# Side-chain swaps in a nanobody against ribosome-binding factor A

The target is ribosome-binding factor A from unclassified Elusimicrobiota.

Target sequence: MSELRAVRISDILRKKIFEIFTRYLRDDMGFTTITEIKLTPDMRCATVFYSVLGTEEDKKKTSKVLYEARPFINSQIGRTLHIKFPPVVRFEYDDTPERATKVLELLNQIEEEKLEHTPELPEEPRRNKKRSKKSKK

Starting nanobody (VHH), numbered sequentially rather than by an antibody scheme: EVQLVESGGGLVQPGGSLTLSCAASGSIFRLLTFAWYRQAPGKKRELVAGIYADGSIKYMDSVKGRFTISRDNAKNSVYLQMNSLRAEDTAVYYCAAELQRGGAPKHYWGQGTLVTVSS

All structures and outcomes described here are computed predictions, and none has been tested by experiment.

## 1. K106→Y

The first swap replaces K106, a lysine in the binder's CDR3 that has no consistent partner on the target, with tyrosine. Following K106→Y, predicted binding is reduced, and the starting sequence remains the working design. The variant cannot be placed reliably on the target. Since the lysine had no lasting interaction to lose, the contacts do not explain the result.

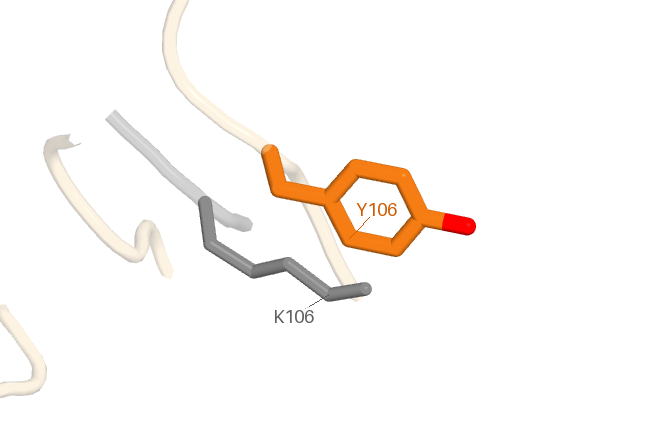
Binder swap K106→Y, with the old side chain gray and the new one orange; target residues, blue in close-ups, are here too distant to be drawn. Only one of the repeated predictions is pictured each time, with dashes for its possible hydrogen bonds; the text follows the consensus of the predictions, so the two can differ.

## 2. T33→P

Binder T33, in CDR1, rests against the ring of target F31 and is exchanged for proline. T33→P is predicted to weaken binding and is not kept. No dependable bound arrangement emerges. Proline removes a backbone NH and restricts the chain, so it may distort the surface that receives F31.

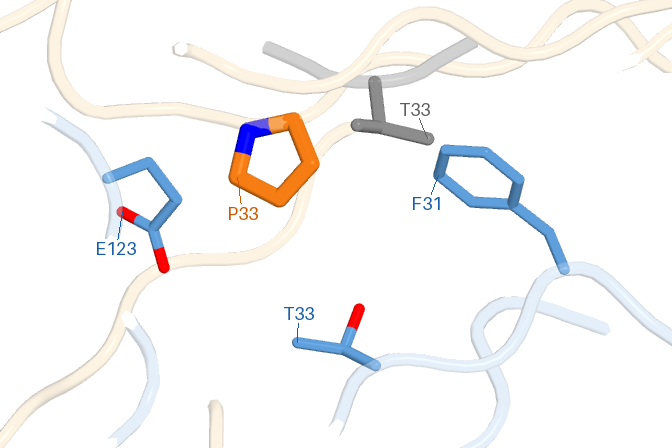
Binder swap T33→P, with target F31, T33 and E123.

## 3. E98→R

Binder E98, in CDR3, hydrogen-bonds to target T33 and S51 and lies against target L53. Arginine reverses its charge. Taken alone, the E98→R variant may well bind less tightly than the working design, according to the prediction, and it is set aside. Its position on the target is uncertain. A carboxylate can accept hydrogen bonds from both target hydroxyls, a role that the longer, hydrogen-donating arginine probably cannot fill.

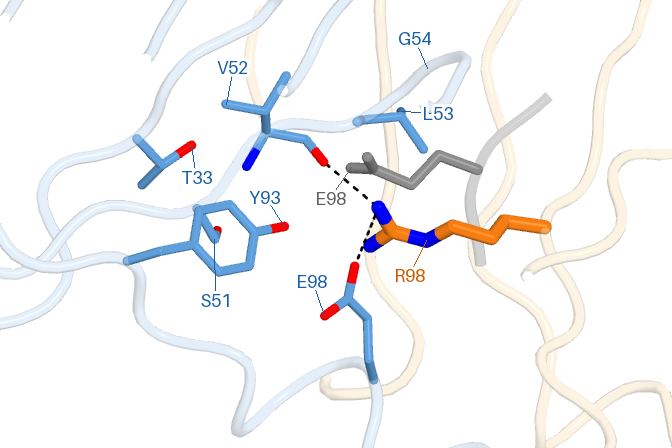
Binder swap E98→R, with target residues including T33, S51, L53 and Y93.

## 4. T33→M

This variant puts a long, flexible methionine in place of binder T33, the CDR1 neighbour of target F31. The binder with T33→M is predicted to underperform the working design, so threonine stays. The modelled complex is too uncertain to assign new contacts. Methionine often pairs well with aromatic rings, but the space beside F31 may suit only a compact side chain.

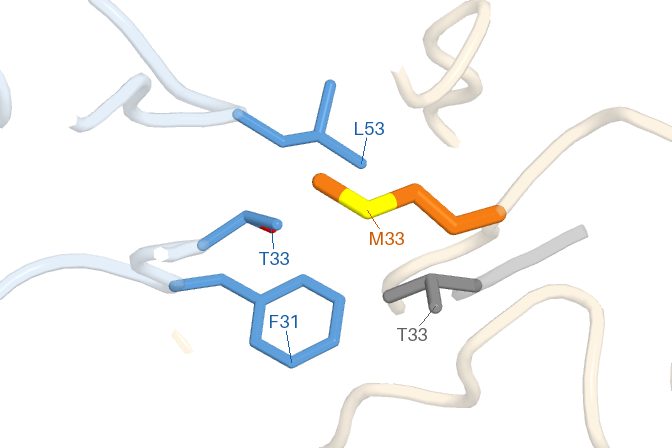
Binder swap T33→M, with target F31, T33 and L53.

## 5. A35→L

Binder A35, also in CDR1, meets target F31 with its methyl group, and leucine enlarges it while keeping it nonpolar. For A35→L, the computed verdict is a loss, and alanine is retained. The variant finds no well-defined seat on the target. Crowding is a plausible cause, as leucine may claim room needed by the target's ring.

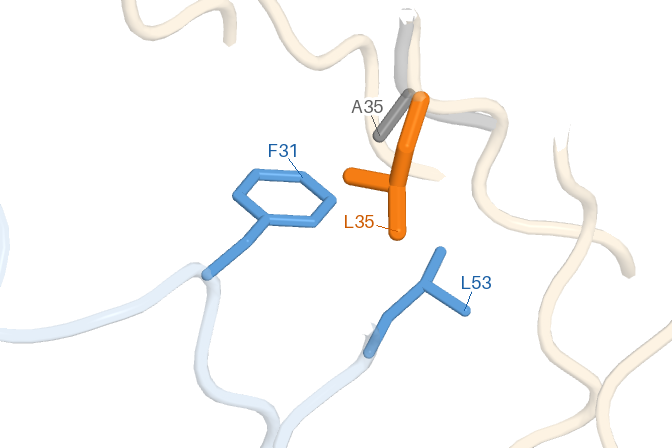
Binder swap A35→L, laid onto the earlier design's pose, with target F31 and L53.

## 6. R101→T

Binder R101, in CDR3, makes no persistent contact with the target in the starting design. Threonine shortens the side chain and removes its charge. The R101→T variant probably binds less strongly, as modelled, and is dropped. No trustworthy placement results, and the contacts offer no explanation. An effect of the β-branched residue on loop shape is one possibility.

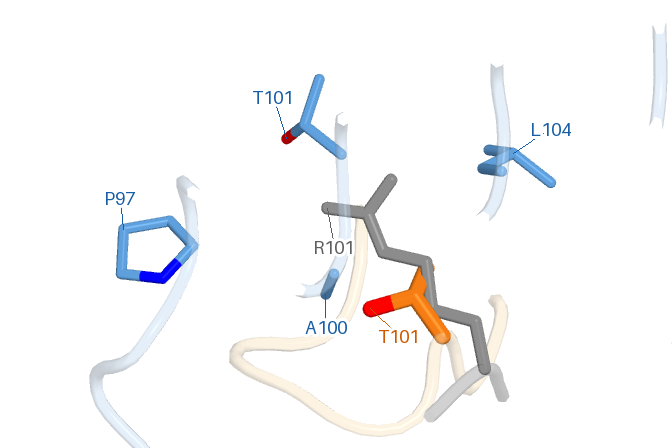
Binder swap R101→T, laid onto the earlier design's pose, with target P97, A100, T101 and L104.

## 7. S56→T

Binder S56, in CDR2, only grazes F18 on a target helix. Threonine keeps the hydroxyl and adds a methyl group. Following S56→T, predicted binding is enhanced, and this variant becomes the working design.

T56 now sits against F18, and the binder settles into an adjusted position. The added methyl probably gives the aromatic ring a nonpolar surface that serine could not supply, although the repositioning may also contribute.

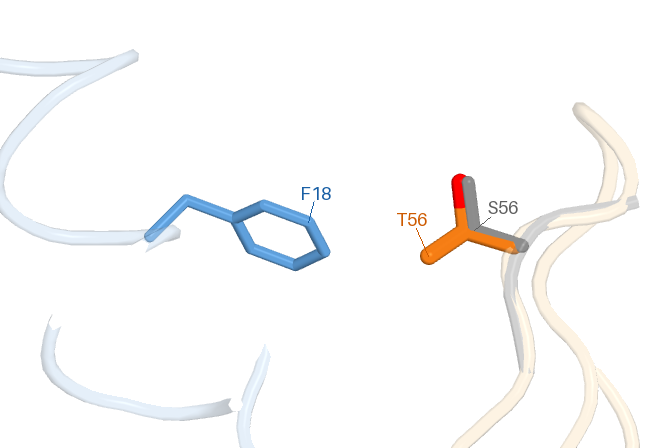
Binder swap S56→T beside target F18, with the old binder laid onto the new pose.

## 8. Y52→I

Binder Y52, in CDR2, touches target F18 and F31 and hydrogen-bonds to the backbone of target T32. Its replacement is isoleucine. Y52→I is expected to weaken binding relative to the working design and is not carried forward. The bound geometry is unresolved. Isoleucine is hydrophobic, but it has no hydroxyl for the backbone bond and probably lacks the reach to span both phenylalanines.

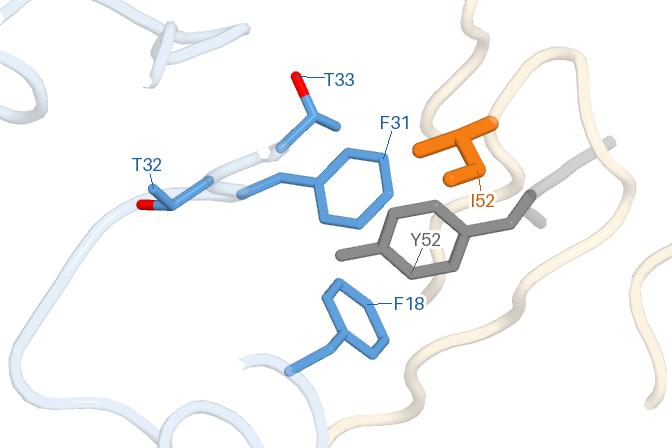
Binder swap Y52→I, with target F18, F31, T32 and T33.

## 9. K58→Q

In the working design, K58 of CDR2 hydrogen-bonds to the backbone of target R26 and lies along target R26 and F31. Glutamine is shorter and neutral. On its own, K58→Q may well loosen binding, the prediction suggests, and lysine is kept. New contacts cannot be read with confidence. Lysine seems to suit this site because its hydrocarbon stem can cover F31 while its charged tip reaches a backbone carbonyl.

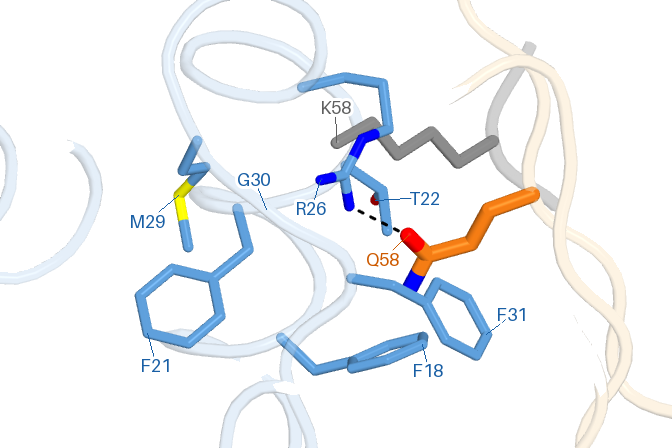
Binder swap K58→Q, with target residues including R26, M29, G30 and F31.

## 10. R101→W

With T56 in place, binder R101 contacts target E98 and forms a salt bridge with it. This swap introduces tryptophan. The binder with R101→W falls short of the working design in predicted binding and is discarded. It adopts no reliable orientation on the target. Tryptophan cannot form the salt bridge, but that need not be the cause, since its large, rigid ring may simply be hard for the loop to accommodate.

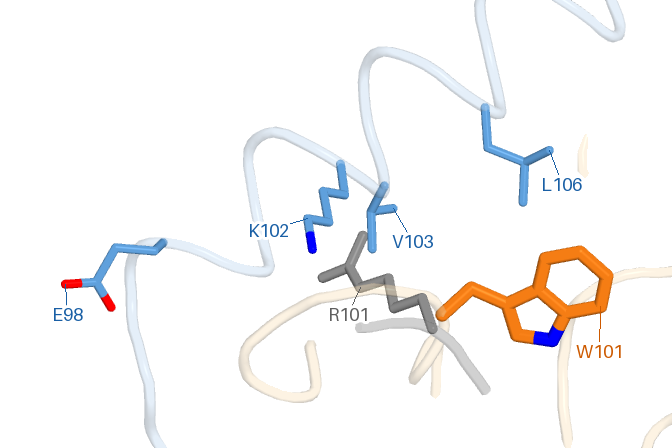
Binder swap R101→W, with target E98, K102, V103 and L106.

## 11. K106→Y

Tyrosine replaces binder K106, this time in the design carrying T56, where the lysine still lacks a regular target partner. The predicted verdict on K106→Y is a large loss, and the working design stands. The variant yields no credible bound arrangement, and no lost lysine contact accounts for the drop.

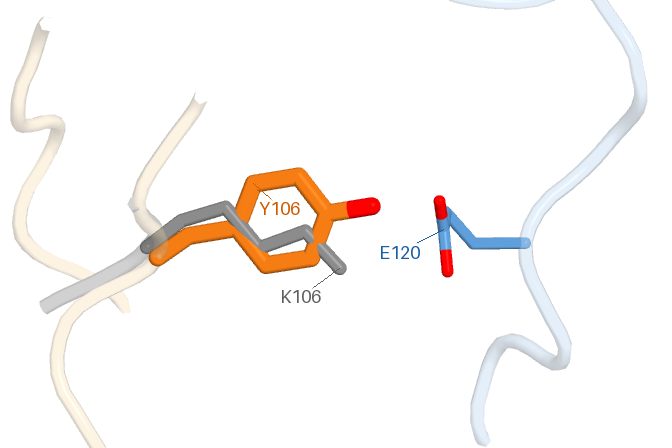
Binder swap K106→Y, laid onto the earlier design's pose, with target E120.

## 12. E98→D

Aspartate preserves the charge of binder E98 but shortens the side chain that bonds to target T33 and S51 and leans on target L53. The E98→D variant is predicted to bind far less strongly, so glutamate stays. Its placement is unreliable. Together with the arginine variant, this suggests that the site needs an acceptor at a particular distance, and that negative charge alone is insufficient.

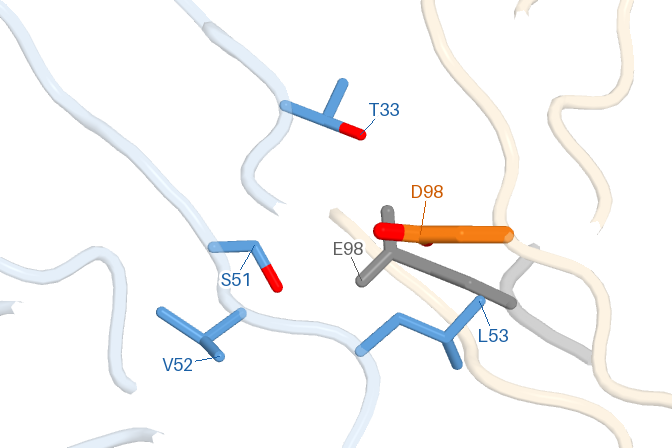
Binder swap E98→D, with target T33, S51, V52 and L53.

## 13. G50→F

Binder G50, in CDR2, makes only glancing contact with target F31. Phenylalanine adds a full aromatic ring at this spot. Following G50→F, computed binding is greatly reduced, and glycine is retained. No convincing complex is obtained. The absence of a side chain probably leaves room for F31 among the surrounding binder residues, and a second ring would compete for that space.

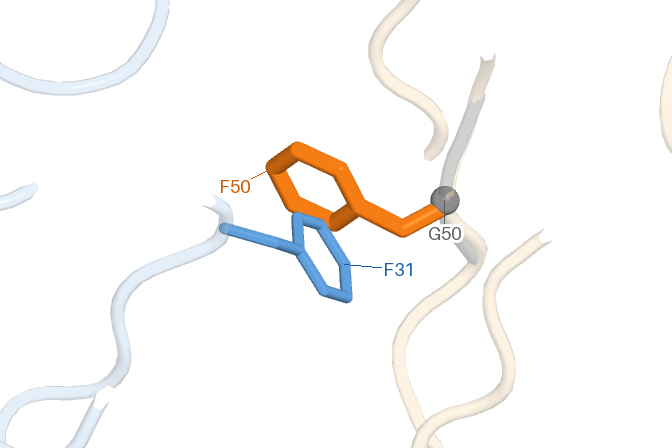
Binder swap G50→F, laid onto the earlier design's pose, with target F31.

## 14. G103→I

Binder G103, in CDR3, brushes target D94, T96 and P97 and is changed to isoleucine. G103→I sharply weakens predicted binding and is not adopted. Where the variant would sit is unclear. Glycine permits backbone angles and close approaches that a bulky, β-branched residue does not, and either could matter where this loop passes the target.

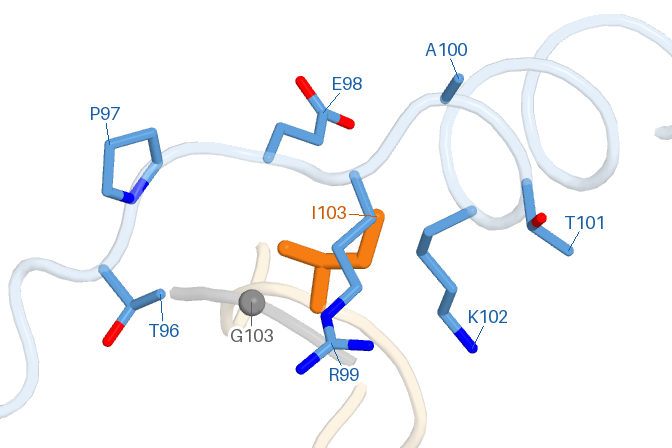
Binder swap G103→I, laid onto the earlier design's pose, with target residues T96 through K102.

## 15. R101→L

Leucine replaces binder R101, the salt-bridge partner of target E98. Taken alone, the R101→L variant may well bind about as tightly as the working design, by prediction. The working design keeps arginine.

L101 has no lasting contact with the target, but the binder moves and its Q100 comes to rest on target T35. The salt bridge therefore appears dispensable, perhaps because the new contact compensates. The losses with threonine and tryptophan may reflect their shapes more than the missing charge.

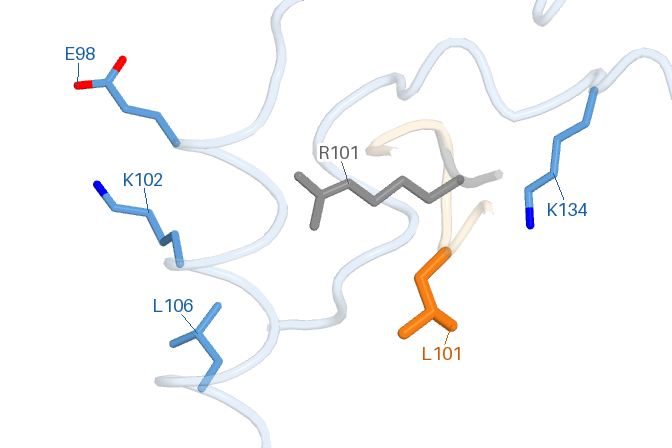
Binder swap R101→L, with target E98, K102, L106 and K134.

## 16. I28→T

Binder I28, in CDR1, does not engage the target in any sustained way. Threonine keeps its β-branching but is smaller and more polar. The binder with I28→T is predicted to outbind the working design and replaces it, so I28→T/S56→T is carried forward.

T28 likewise has no regular target partner, although the binder's placement changes. Direct contacts do not explain the gain, which might arise indirectly through the conformation of CDR1.

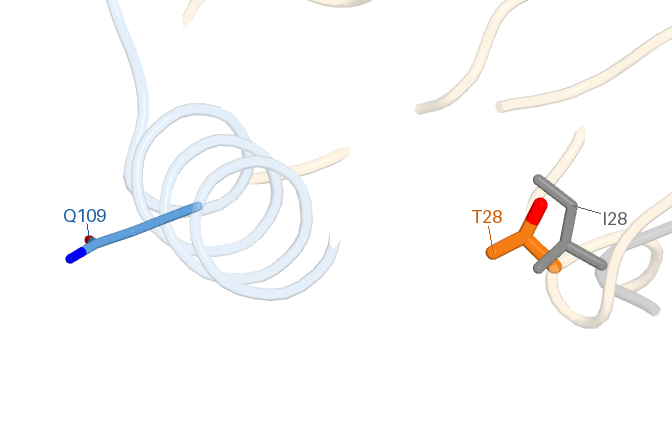
Binder swap I28→T, with target Q109.

## 17. K106→Y

In the design carrying T28 and T56, binder K106 again has no stable interaction with the target and is swapped for tyrosine. The computed verdict on K106→Y is a gain, and the swap joins the working design.

Y106 lies against P97, in a target helix. As the binder repositions, its A104 and P105 also meet P97, and its Y52 reaches target T22. A backbone hydrogen bond between binder D61 and target D27 is lost, as is the contact between binder A104 and target D95.

Aromatic rings pair favourably with proline, which may underlie the gain. The same swap lowers predicted binding in both earlier backgrounds, one of which differs from this one only at position 28. Its benefit thus seems to depend on T28, perhaps through a placement that brings P97 within reach.

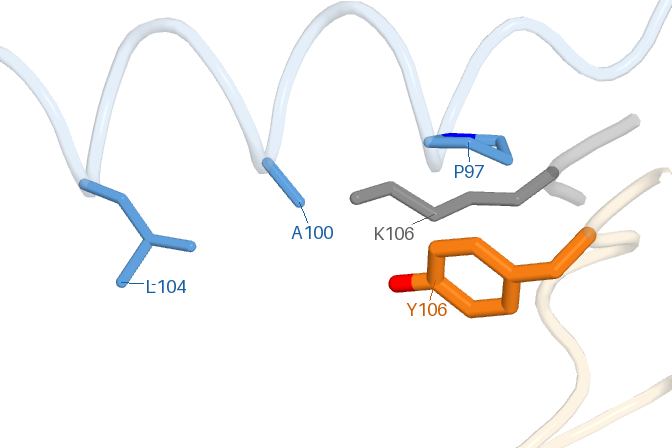
Binder swap K106→Y, with target P97, A100 and L104.

## 18. T33→R

Binder T33, still resting against target F31, is replaced by a long, positively charged arginine. The T33→R variant is expected to bind far less strongly, and the working design is unchanged. No secure binding geometry is found. Arginine would probably crowd F31 and bring a charge into a largely nonpolar patch. The proline and methionine results also fit a need for a compact residue with an ordinary backbone.

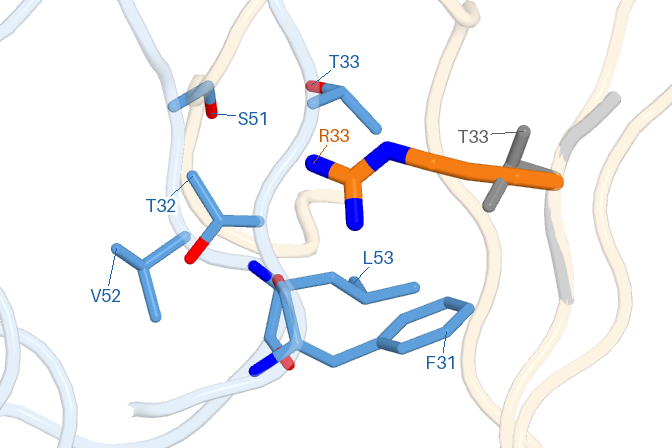
Binder swap T33→R, laid onto the earlier design's pose, with target residues including F31, T33, S51 and L53.

## The resulting design

The best design in the series carries I28→T/S56→T/K106→Y. It ranks far above the starting nanobody in predicted binding, and its interface is modelled with confidence.

Final sequence: EVQLVESGGGLVQPGGSLTLSCAASGSTFRLLTFAWYRQAPGKKRELVAGIYADGTIKYMDSVKGRFTISRDNAKNSVYLQMNSLRAEDTAVYYCAAELQRGGAPYHYWGQGTLVTVSS

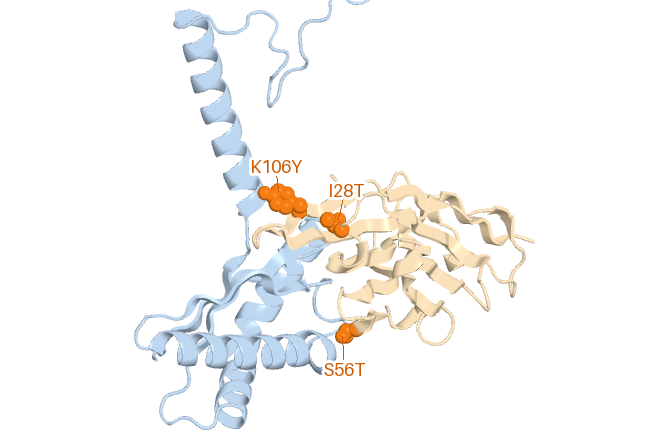
The whole final complex, with the target pale blue, the binder pale orange and the side chains that differ from the start shown as orange spheres.

## What this target wants from a binder

The predictions favour a close fit around target F31, supplied by binder T33, A35, L47, Y52 and K58. Binder positions 33, 35 and 50 do best with their small residues. Tyrosine at 52 and lysine at 58 each combine nonpolar contact with hydrogen bonding to the target backbone, while threonine at 56 adds modest bulk against target F18.

On the target's strands, the predictions favour glutamate at binder position 98, apparently for its reach to the hydroxyls of target T33 and S51. Nearby, binder A35, Y37, A96 and H107 surround target L53. The framework also contributes in the model, with Y37 bonding to target D58 and K44 pairing with target E57, although no variant tests these residues.

Near target P97, the preferred CDR3 keeps glycine at 103 and offers A104, P105 and Y106 as a contact surface. Tyrosine at 106 is favoured only alongside threonine at binder position 28, so a swap's value can depend on a residue with no consistent target contact. Binder position 101 accepts arginine or leucine, but fares worse with threonine or tryptophan.

Overall, the predictions argue against adding bulk around target F31, placing proline at binder position 33, putting a bulky residue at binder G103, and shortening or reversing the charge of the side chains that hydrogen-bond to the target at binder positions 52, 58 and 98.